Client: My target is an EAL domain-containing protein: MISGLWREAKRANASGAHSTENDAPERAHRASVGKLLVEYQPIVSARSGVLTGAEAIARSNAEPGVLAMPDFETAFNDGCANLARWQCCTPDKVALSIDISTDQLLDDRFVPLVARGIRQHAIQPARIRFEMREPAARDVTASFVTRLSVLRRMGIAVVLDDFGLKHSTLSSLIALPVSGLKFCRQFTESLPHDSTSAAILQSVVSLARDLGISVAVDGVENPSQLAWLARFGDLDAQGNLISGPLSSTALLHWLLRSPGVSAPIRRGGQIASERLLRAPAQ

The starting minibinder is: MSKKEMLKERLKNILEEFKILLDLKLEENDDDDDDEDEKEELEELMELADEIEEKIKKSDEGDGGDGEDEELTEEILEEYIEFVKNVKDKL

Computed backbone of the complex, before any changes:
């Protein structure tokens, strides 16, 4: 049953993976100026295969991975527009993930920009996840912590990205007001066969559960990794086994194909509605 | 863009964030049935933020405030920015 859902999702990804038709512009992607392309990479429950979110991946000009504030604003607003469509199509808690840098977080335009996007698109802030790399200790200034606290008070999740890379420390999970962590692709490559990496993941998942922090794993490439990860319960998974980046249309199509669970029944469920309405703005 | 216009834009952004933080703080106080003095202080700060925004709006529109109202100089804009940042750090 669950493996059949993965096969359906994989076939949908293959038909919707027109990114090969965009692959010829890889040089154009790096040389491109002015036009921003935003794609969405699915994030799923490792156990059920159900879509839990999508990461907005903006492809732009000169500096890969770092957007100037106008381009970030464009990508964020595109993401919010699509998240609004996702919220309309399902009562499920599908989230938008988007990368931020320390410089973006500290820009005076950042919080107003985010607040405007939420307001203009009627987004539930709890459906937004900002992903950021673990900061160096010297970068954890009062201003940095204040901005993370503002995001938390707005109800927005912050996720430490690239966990398990060179700079990962457990002290960041304690010191920073974060809602989750995401293991990097390089860490995932060794799962499940490397016993040390497997033990680390298991221990961190247990710690995260005790702290009320979510865990995601990036770079899932093969079925044995996914099957092993499925044993951890509420673990999110992302990677080429599941899907590469998709157009907004292809992602929406994925969401609408959710088998039986698109749950017009749950849409009328009073318990789910009341929990969502009572979510703190803090 | 002149330095004055850059400072106005910066101050607009800082005030918008400040008002978001004040609104969140006011919601915390309502839920906890708590210190009425803190609530009054937060409301006074919200009014001050609105007043500063209105001064910026008048300055942008050029609505005849030059001779009567204090003109927004670069120095005044910098003082507002510093004030709001200092108060924000105490929240």

Consultant: Every structure and outcome here is a computed prediction, with no binding measurements behind it.

Client: How would you describe the impact of Glu41Arg with Glu44Leu?

Consultant: Strongly negative, by prediction. Both sit on the binder's second helix without steady target contacts, yet the variant has no reliable docking position. The contacts don't explain why.

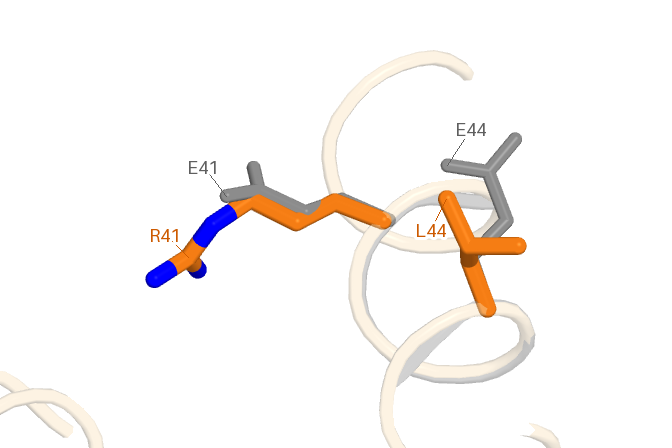
Glu41Arg and Glu44Leu on the earlier pose, with old side chains gray, new ones orange and no target residue (otherwise blue) close enough to draw. In every panel, a dashed line is a polar contact in that particular model; the text goes by what most predictions agree on, which may be fewer bonds.

Client: Does Glu44Leu alone hurt or help?

Consultant: It hurts predicted binding, though less than the pair. The binder shifts, but neither side chain steadily touches the target, so the cause is unclear.

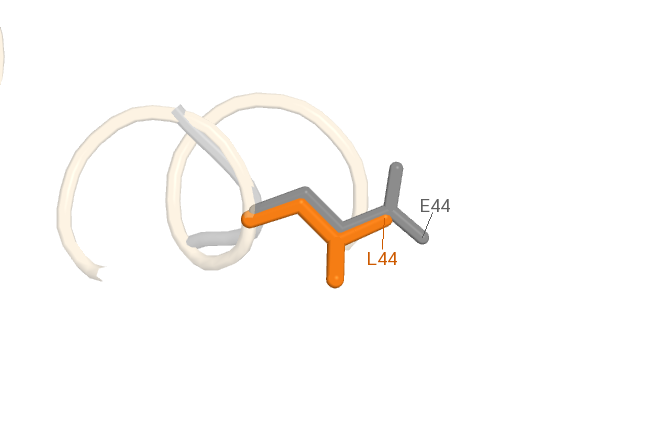
Glu44Leu on the new pose, with no target residue close enough to draw.

Client: Is the binder worse than the current lead after Ile14Arg, Glu17Lys, Leu21Ala and Glu28Asp?

Consultant: Yes, it is predicted to bind far worse, with no dependable pose. In the lead's first helix, Ile14 rests against target Asp108 and Leu21 against target Val150, while Glu17 and Glu28 form salt bridges with target Arg147 and Arg153, respectively. Reversing a charge beside an arginine and shortening contact residues could both cost, but the effects are inseparable.

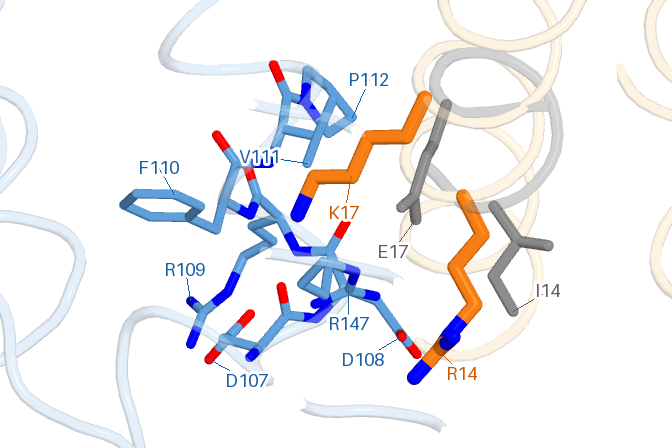
Glu17Lys and Ile14Arg on the earlier pose, near target Asp108, Val111 and Arg147.

Client: Say we introduce Arg10Gln, Ile14His, Glu16Arg and Ile20Val. Gain, loss or no real change?

Consultant: A large predicted loss, leaving the placement uncertain. On the lead's first helix, Arg10 pairs with target Asp108, which Ile14 also touches. Binder Glu16 meets target Pro112 and pairs with Arg116, while binder Ile20 grazes target Val111, Ala115 and Met154. Removing those charge pairs plausibly contributes.

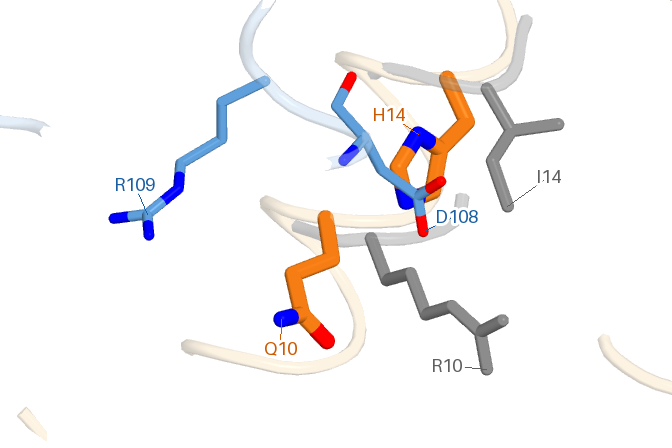
Arg10Gln and Ile14His on the earlier pose, beside target Asp108 and Arg109.

Client: Should I prioritize Glu17Trp with Leu91Glu?

Consultant: No, predicted binding falls sharply, and no convincing complex emerges. Binder Glu17 lies against target Val111 and Arg147, and bulky, neutral tryptophan cannot replace its salt bridge. The binder's terminal Leu91 only brushes target Arg153, so I suspect position 17, without proof.

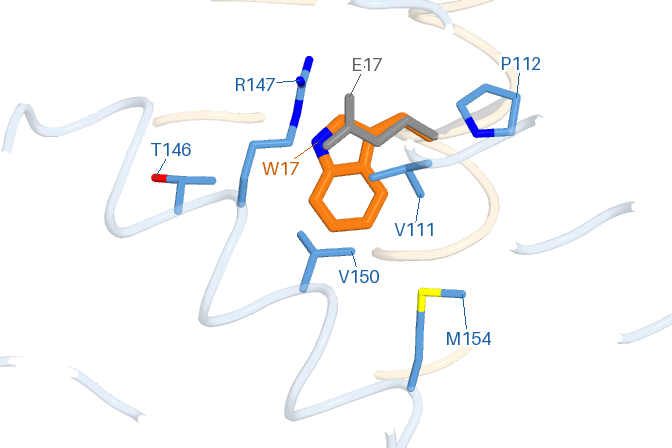
Glu17Trp on the earlier pose, near target Val111, Arg147 and Val150.

Client: Weaker or stronger with Arg10Lys, Asn13Gln, Glu17Trp and Glu28Asn?

Consultant: Much weaker in the prediction, again without a trustworthy pose. The first two are conservative substitutions near target Asp108. The others remove the acids facing target Arg147 and Arg153, which seems the likelier problem.

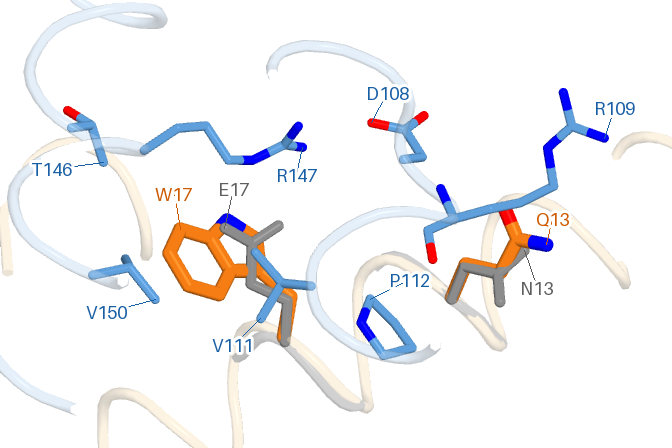
Glu17Trp and Asn13Gln on the earlier pose, near target Asp108, Arg109 and Arg147.

Client: What impact does Asp31Arg have?

Consultant: Negligible, by prediction. Neither residue at this first-helix position steadily contacts the target, which may be why the charge reversal is tolerated. The starting design remains the current lead.

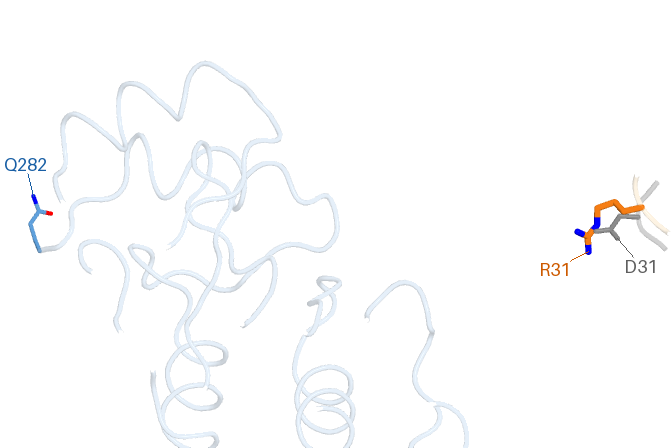
Asp31Arg with target Gln282.

Client: Do Asn13Tyr, Ile14Val, Glu44Leu and Glu47Arg together hurt or help?

Consultant: They help predicted binding, and all four enter the current lead. Binder Tyr13 keeps asparagine's contacts with target Asp108 and Arg109 and adds Pro112, whose ring is a good partner for aromatic side chains. Binder Val14 still touches target Asp108, while positions 44 and 47 on the second helix still lack steady contacts.

The pose shifts, bringing binder Glu17 against target Pro112, binder Lys88 against target Thr146, and binder Lys85 into a salt bridge with target Asp108. No single substitution can take the credit, and Glu44Leu comes along despite being unfavorable alone.

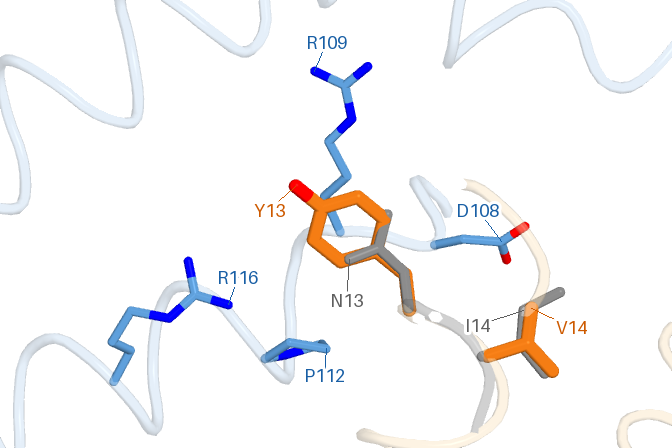
Asn13Tyr and Ile14Val on the new pose, with target Asp108, Arg109, Pro112 and Arg116.

Client: Is the binder worse than this lead after Glu78Phe?

Consultant: No, it is expected to bind about the same. Neither the acid nor the ring engages the target steadily from this third-helix position. The lead keeps Glu78.

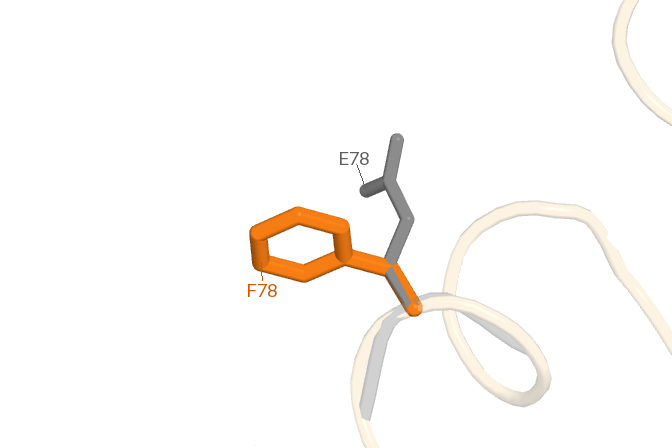
Glu78Phe on the new pose, with no target residue near enough to show.

Client: Say we put in Glu79Asp. Gain, loss or no real change?

Consultant: No real change is predicted, although the pose moves. This third-helix acid has no lasting target contact at either length, and Glu79 stays.

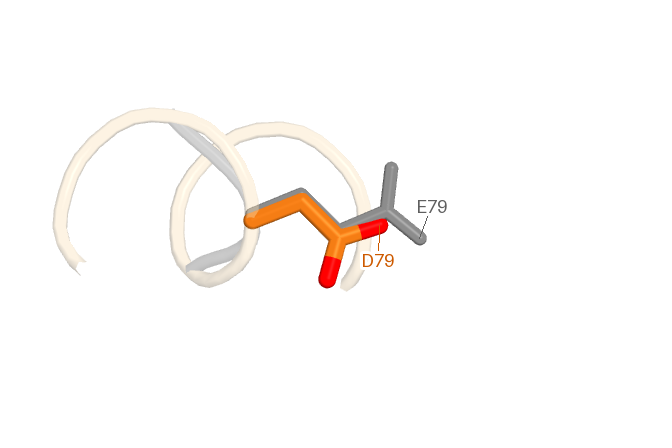
Glu79Asp on the new pose, with no target residue within drawing range.

Client: Should I prioritize Asn86Asp with Lys88Ile?

Consultant: No particular reason; predicted binding is about unchanged, so neither is kept. On the third helix, position 86 makes no steady contact either way. Replacing binder Lys88 removes a positive charge near target Arg147, but isoleucine only skims target Thr146, and binder Glu17 loses target Pro112. Reduced repulsion may offset reduced packing.

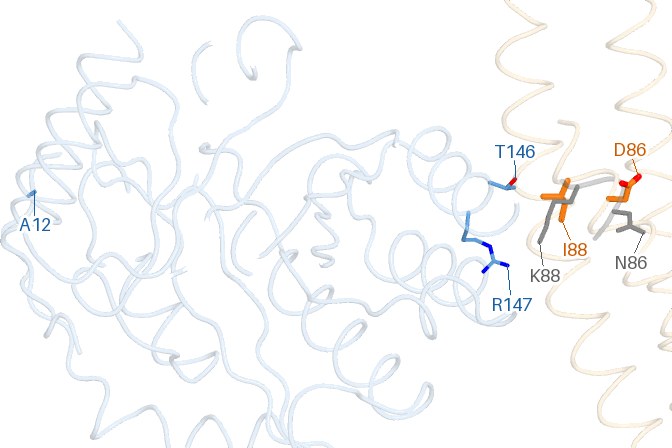
Lys88Ile and Asn86Asp with target Ala12, Thr146 and Arg147.

Client: Weaker or stronger with Lys25Ser?

Consultant: Stronger, as modelled, and it joins the current lead. On the first helix, Lys25 holds a positive charge near target Arg153, whereas serine hydrogen-bonds to that arginine. Trading repulsion for a bond probably explains the gain, though the pose also moves. Binder Leu21 and Leu45 gain packing against target Val150 and Ile2, respectively, while binder Glu17 and Lys88 lose theirs against target Arg147 and Thr146.

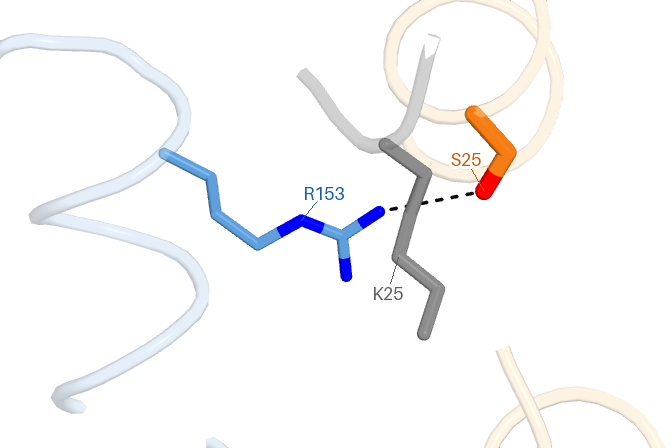
Lys25Ser beside target Arg153.

Client: How would you describe the impact of Leu21Gln?

Consultant: Negative, by prediction, so the lead keeps leucine. This first-helix position still touches target Val150 in a shifted pose, but a polar amide presumably suits that hydrophobic surface less well.

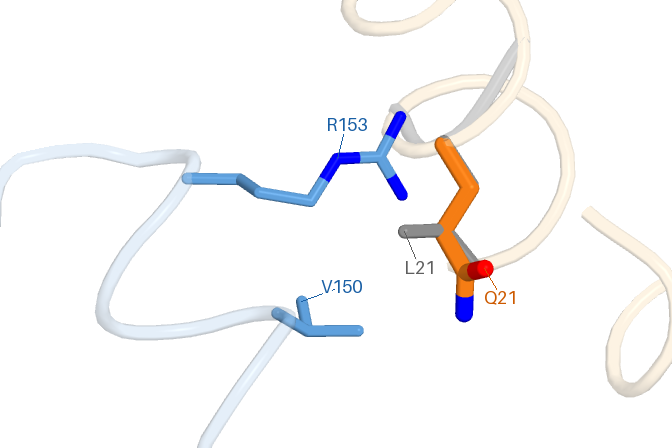
Leu21Gln on the new pose, with target Val150 and Arg153.

Client: Does Leu21Val with Gly65Ala hurt or help?

Consultant: It helps predicted binding, and both are kept. Binder Val21 preserves the hydrophobic contact with target Val150, while loop position 65 has no steady contact before or after. As the pose shifts, binder Glu17 settles back against target Arg147, binder Leu45 leaves target Ile2, and binder Phe83 leaves target Leu5 and Trp6. The smaller valine may seat the helix better, but alanine could contribute too.

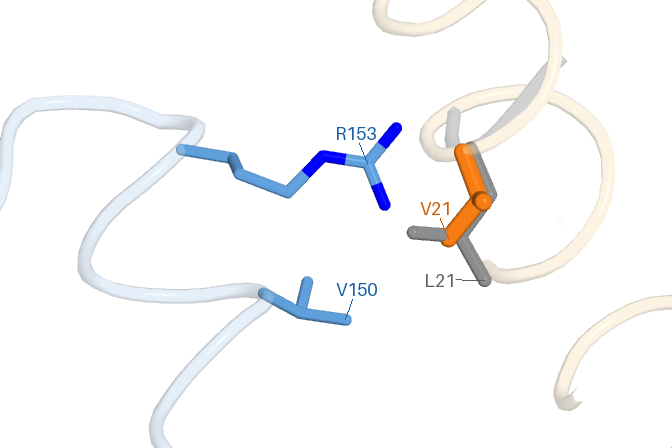
Leu21Val with target Val150 and Arg153.

Client: Which design is best overall?

Consultant: That last variant, which has a confidently modelled interface and is predicted to bind far better than the start. It carries Asn13Tyr, Ile14Val, Leu21Val, Lys25Ser, Glu44Leu, Glu47Arg and Gly65Ala: MSKKEMLKERLKYVLEEFKIVLDLSLEENDDDDDDEDEKEELELLMRLADEIEEKIKKSDEGDGADGEDEELTEEILEEYIEFVKNVKDKL

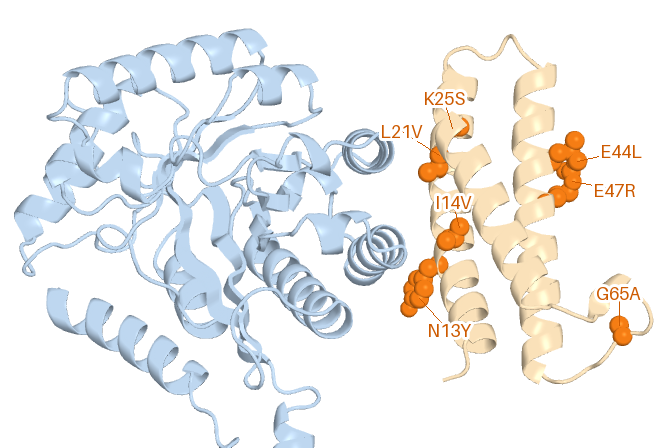
The final complex, with the target pale blue, the binder pale orange and side chains that differ from the start as orange spheres.

Client: What does this target want from a binder?

Consultant: The predictions favor a first helix that complements the target's charges. Acids at binder positions 16, 17 and 28 meet target Arg116, Arg147 and Arg153, while binder Arg10 and the third helix's Lys85 pair with target Asp108.

They also favor a hydrophobic side chain at 21 against target Val150 and a small, neutral hydrogen-bonding one at 25 beside target Arg153. Binder Tyr13 against target Pro112 and Val14 against target Asp108 are supported only as part of a group. Binder Leu24 rests on target Arg153 and Met154, though no variant tests it.

They argue against glutamine at 21, lysine at 25 and combinations that strip out the salt bridges. Substitutions without target contacts bring no predicted gain on their own, and some do harm.